The target is the bacterial ribonuclease VapC.

Target sequence: MIVADTSVAVAGFARWHEWHAAARVALREGARLVAHSALETYSVLTRLPPPNRVSGVAVRDYLERSFSDSYLTLRPRDQRLLVPRLVELEVAGGAVYDALIALTAASAGASLLTCDRRARETYQRCGVDAHLLGR

Starting minibinder sequence: NNKNYSMEDKELVKEFDELASQFPDPREFVEFAAQVFNLDLEDPDVKKFLDQFMKETDPEKSNGLDIMSSLFRKMMKAVKEGKIKLQ

Structure prediction before any mutation:
Amino acid sequence: MIVADTSVAVAGFARWHEWHAAARVALREGARLVAHSALETYSVLTRLPPPNRVSGVAVRDYLERSFSDSYLTLRPRDQRLLVPRLVELEVAGGAVYDALIALTAASAGASLLTCDRRARETYQRCGVDAHLLGR
Amino acid sequence: NNKNYSMEDKELVKEFDELASQFPDPREFVEFAAQVFNLDLEDPDVKKFLDQFMKETDPEKSNGLDIMSSLFRKMMKAVKEGKIKLQ
């Protein structure tokens, strides 16, 4: 199983993105999405500066066409233990959302694809099998 | 999954065929694609993987999108099996 993070999902929408081609291939090959990444993709694309800003309807339609009927989520037990787990991993601040994505993918036994080099450290701390897409 | 995504695939096929046309031969396009997926072309395991890919795939009979998709699928399988590593 392969999971795309928010950076790959954004790249798969944005035709002008430098990694658009690689992201489109990953999505076509059935990469899954964590539920939180769907929300982040919506947030990122709908707040882009003009002329690149995307309507909420366009993002909704993209997500429905590109990803299966179900997003990956943490199990209720793992969600209850998330904050204790973040303390153990020494992950804080804005990085907690990257950790949520990583821990969700790891609990599913998935490899995680990313275009975001800055997230790699957090992904490594979470023990997910993360791979950088594009250079 | 939407079975009518063929129109989106047609646009993507054209885009990748234009990209592939910039390379003198299919091997160079495959090596470009491998770098796009962050494979190290100097790694002997990657070299062996790409040699095998070229034998299993007829890139002269495939469009650019199908080459990229097949490479990605086989690459991710080889990574899972421990045969190669991504950078």

All structures and outcomes described here are computed predictions, not experimental measurements.

Against the target, the D9->E mutant is predicted to perform better than the starting design. In binder helix 1, both aspartate and glutamate form a salt bridge with target R28, but the longer side chain may reach it more comfortably. Binder M68 also gains contact with target A21. This mutant becomes the template, the best design so far, on which further substitutions are made.

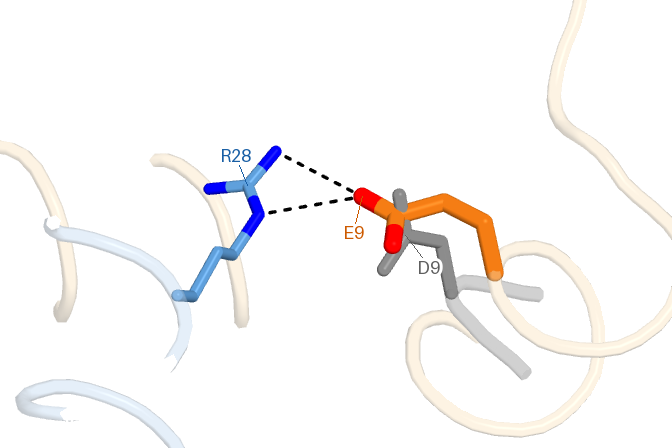
D9->E beside target R28, with the old side chain in gray, the new one in orange and target residues in blue. Here and below, any dashes link polar atoms that lie close in one sampled model; only those that persist from model to model count as bonds in the text.

The L12->Q mutant is predicted to bind far less strongly than the template. Leucine in helix 1 rests against target R24, whereas the glutamine form cannot be placed reliably on the target. Loss of nonpolar contact with the arginine is a plausible cause, and L12 stays.

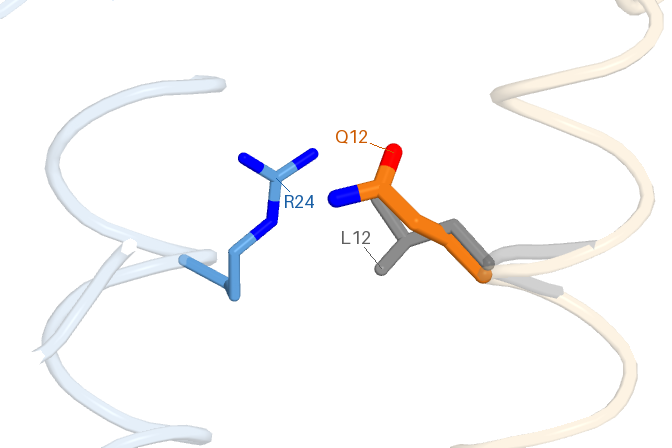
L12->Q laid onto the template's pose, near target R24.

The substitution F37->Q makes modelled binding much worse. F37, in helix 2, covers target A22 and V25, and no dependable binding arrangement emerges with glutamine. These small nonpolar residues probably suit an aromatic ring better than an amide.

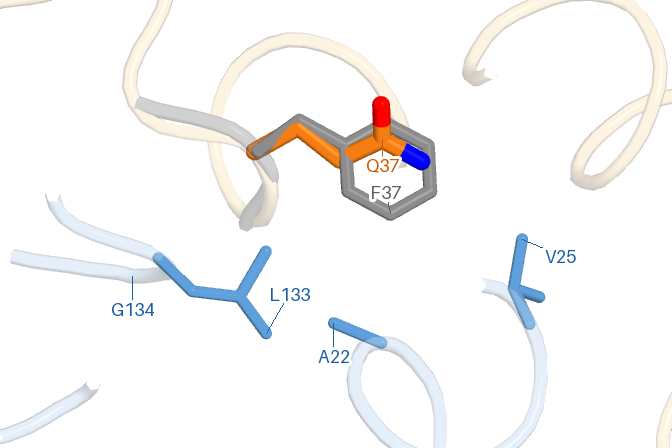
F37->Q with target A22, V25, L133 and G134.

One would expect the D66->Y mutant to bind more weakly than the template. D66, in helix 4, pairs with the positive charge of target R28, while the neutral tyrosine finds no lasting partner. New contacts from binder V36 and Q87 to target W19 and R120, respectively, apparently do not compensate.

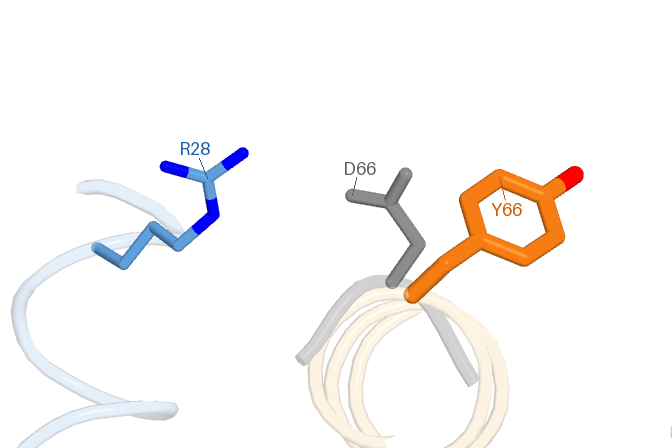
D66->Y beside target R28.

The L12->D form is predicted to perform on a par with the template. Aspartate replaces packing against target R24 with a salt bridge to it, and binder M68 loses contact with target A21. Charge pairing seems to offset the lost packing, but the substitution is not carried forward.

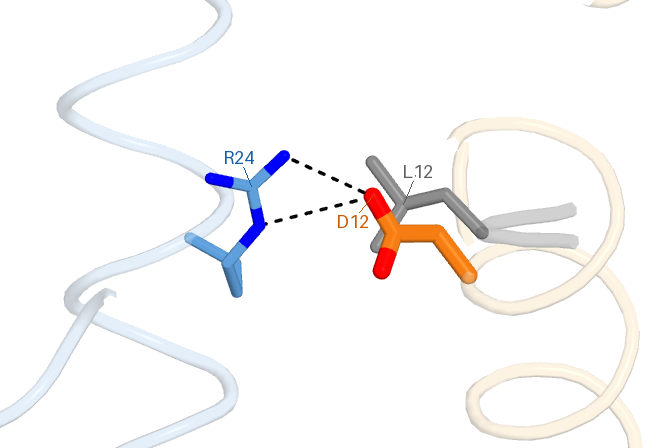
L12->D beside target R24.

The L65->A mutant is computed to bind much less strongly. Leucine in helix 4 lies against target R28, whereas alanine makes a hydrogen bond to it through the binder backbone. The binder shifts, gaining hydrogen bonds through N38 and S69 but losing the contacts of F16, V36 and M68 with target R24, G134 and A21, respectively. The bulk of leucine may help seat the whole interface.

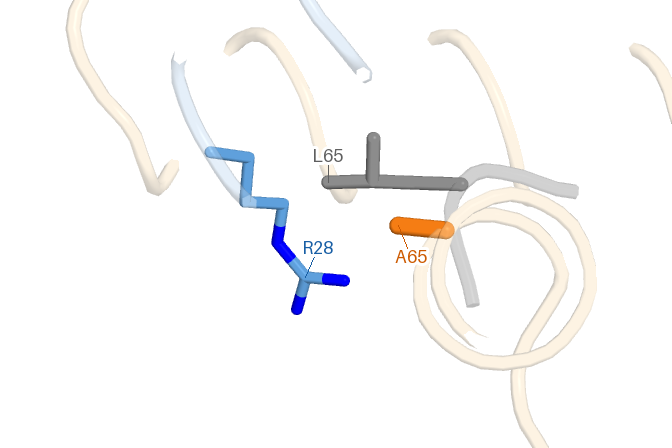
L65->A beside target R28.

The substitution L12->E leaves predicted binding about the same. Like aspartate, glutamate trades packing for a salt bridge with target R24, although binder E9 and S69 lose their polar links to target R28. The gains and losses appear to cancel, and the template keeps leucine.

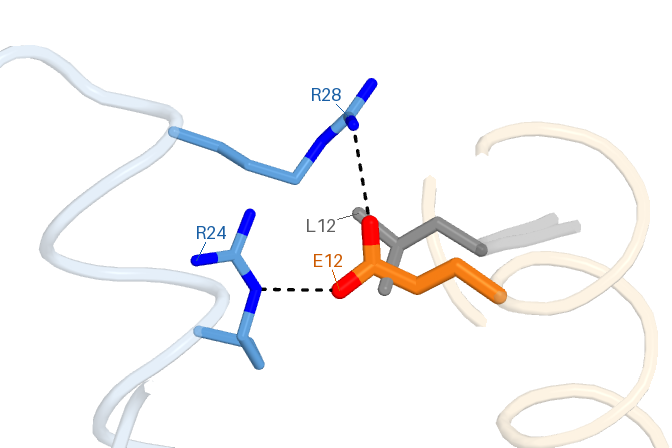
L12->E with target R24 and R28.

One would expect the V79->N mutant to bind more tightly than the template. Valine in helix 4 only grazes target H131, and asparagine only grazes target D129 and H131, so the local contacts explain little. Elsewhere, binder Q87 gains a possibly helpful main-chain hydrogen bond with target L132, while binder M68 leaves target A21. The template now carries D9->E + V79->N.

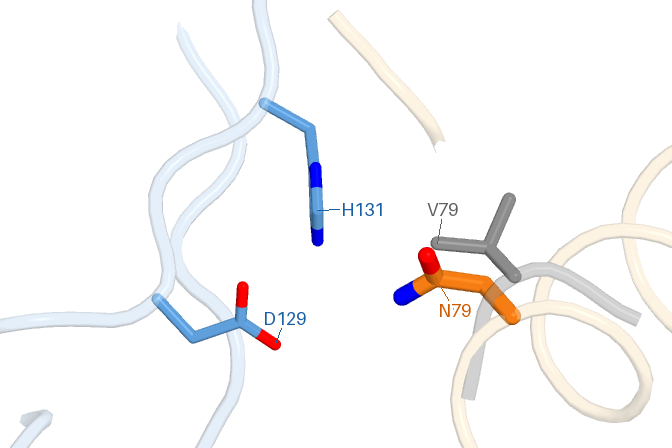
V79->N with target D129 and H131.

Against the target, the L12->N form is predicted to perform worse than the template. Asparagine makes only marginal contact with target R24, although the backbone of binder Q87 gains a hydrogen bond to target R120. Together, the mutants at this position suggest that R24 accepts either nonpolar packing or a negative charge, and that a neutral amide supplies neither well.

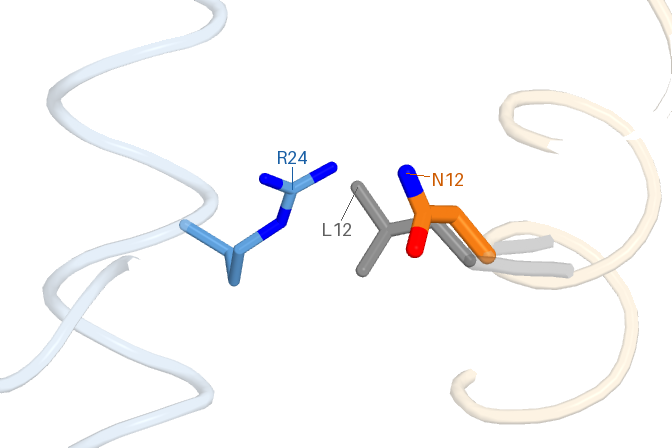
L12->N beside target R24.

The V36->Q mutant is predicted to bind more strongly. In helix 2, glutamine gives up valine's contact with target A22 but lies against target W19 and hydrogen bonds to the backbone of target E18. The main-chain bond to target G134 persists. Binder E15, N38 and M68 also gain contacts with target H20, L133 and A21, respectively. The longer, polar side chain appears to bring the target loop within reach, and the template becomes D9->E + V36->Q + V79->N.

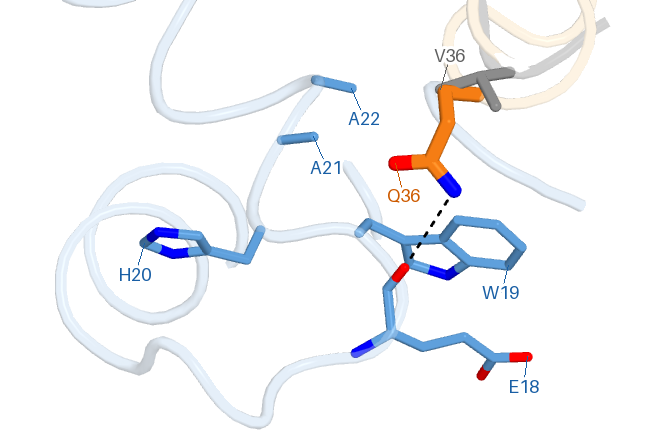
V36->Q with target E18, W19, H20, A21 and A22.

The substitution E8->D makes little difference to modelled binding. E8, in helix 1, leans on target R65, while the shorter aspartate holds no consistent contact with the target. That interaction therefore seems to contribute little. The template retains E8.

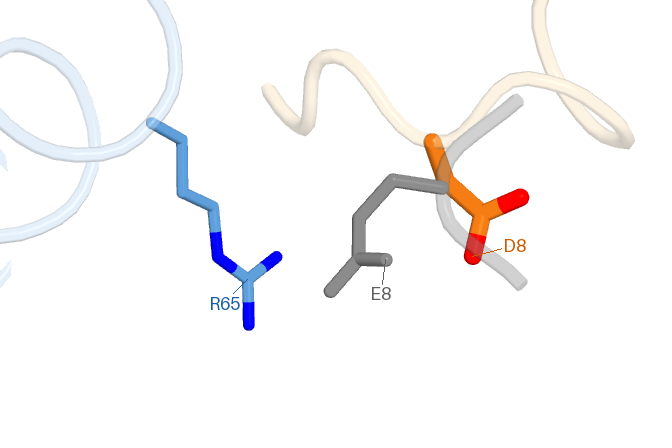
E8->D beside target R65.

One would expect the N38->G mutant to bind about as tightly as the template. N38, in a binder loop, hydrogen bonds to the backbone of target L132 and sits against target L133 and G134. Glycine merely brushes this segment, but binder Q87 gains packing with L132 and a hydrogen bond to the G134 backbone, which may compensate. N38 is kept.

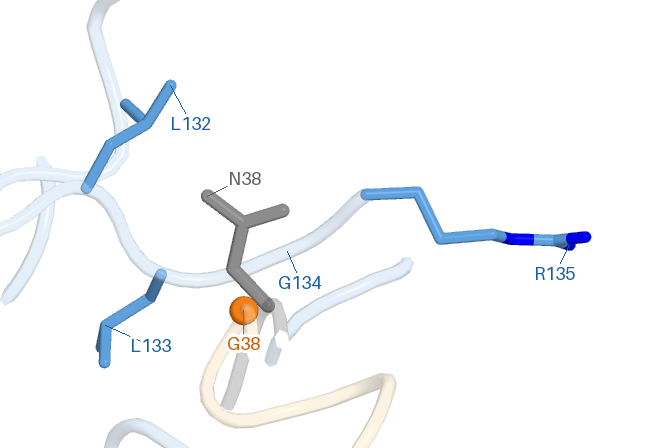
N38->G with target L132, L133, G134 and R135.

The R73->H form is computed to perform far worse than the template. Arginine in helix 4 both lies along target E29 and forms a salt bridge with it. Histidine, shorter and mostly uncharged, scarcely reaches E29. A new hydrogen bond from binder S69 to the same glutamate seems a poor replacement for the charge pair.

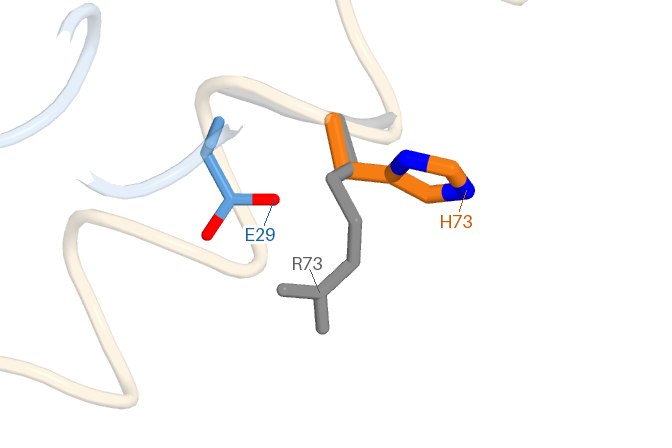
R73->H beside target E29.

The L86->K mutant is predicted to bind less strongly. Lysine at this loop position preserves leucine's contact with target H131 and adds a salt bridge to target D129, while binder M76 also reaches H131. These contacts do not explain the decline, though partly shielding a charge from water can cost more than a salt bridge returns.

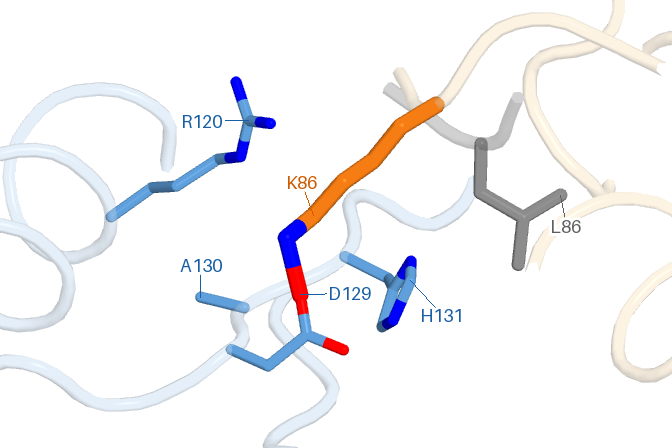
L86->K with target R120, D129, A130 and H131.

The substitution F37->N makes predicted binding far worse. The ring's packing against target A22 and V25 gives way to glancing contacts with target A22, L132, L133 and G134. Binder N38 and S69 gain hydrogen bonds, but N38 stops packing against L133. As with glutamine, a polar amide seems unable to replace the large hydrophobic side chain.

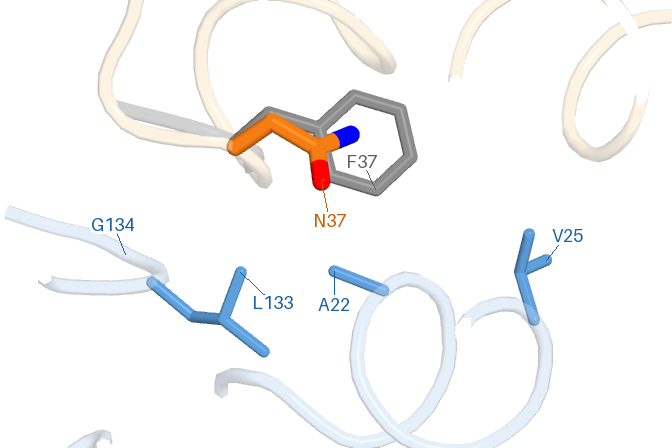
F37->N with target A22, V25, L133 and G134.

One would expect the F72->I mutant to bind much more weakly than the template. F72, in helix 4, spans target I2, V25, A26, E29 and L113, of which isoleucine retains only A26. Binder F37 gains contact with target L133, but binder E8, E15 and Q36 lose their links to target R65, H20 and E18, respectively. Hydrophobicity alone appears insufficient here without the ring's size and shape.

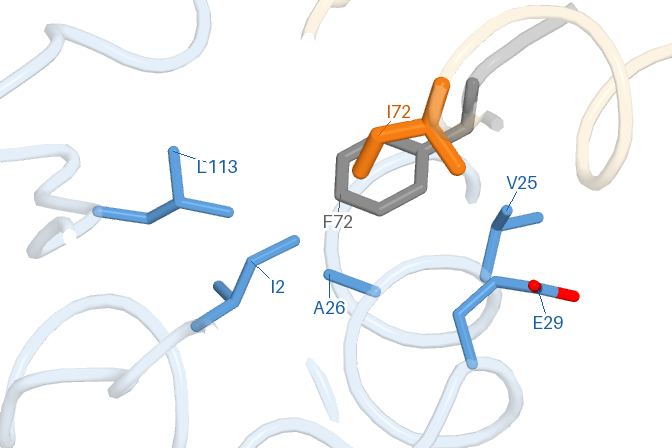
F72->I with target I2, V25, A26, E29 and L113.

The best design overall is D9->E + V36->Q + V79->N. It is predicted to bind far better than the starting design, and its interface is modelled with confidence.

Final sequence: NNKNYSMEEKELVKEFDELASQFPDPREFVEFAAQQFNLDLEDPDVKKFLDQFMKETDPEKSNGLDIMSSLFRKMMKANKEGKIKLQ

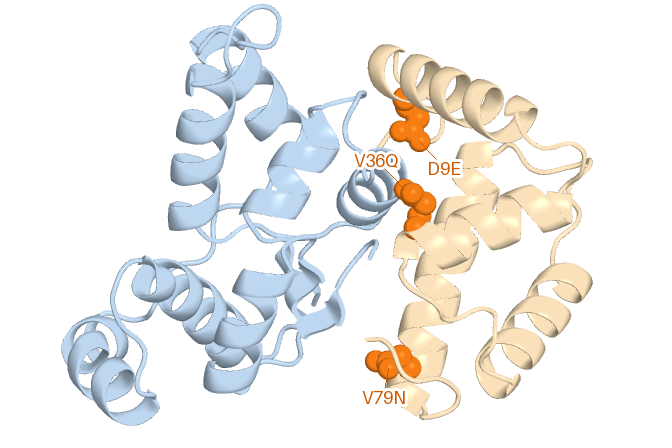
The final complex, with the target in pale blue, the binder in pale orange and the side chains of D9->E + V36->Q + V79->N as orange spheres.

The predictions favor a binder that covers the nonpolar surface around target A22, V25 and A26 with large aromatic side chains at binder positions 37 and 72, supported by leucine at 65 against target R28. Around this core they favor complementary charges, with binder E9 and D66 facing target R28 and binder R73 facing target E29. Binder position 12 accepts leucine or an acidic residue opposite target R24. Glutamine is preferred to valine at 36, where it reaches target E18 and W19, and asparagine to valine at 79, for less clear reasons. Binder positions 8 and 38 tolerate the smaller residues tried.

The predictions disfavor neutral amides at binder positions 12 and 37, the smaller side chains tried at 65, 72 and 73, tyrosine in place of the acid at 66, and lysine at 86 despite its added salt bridge.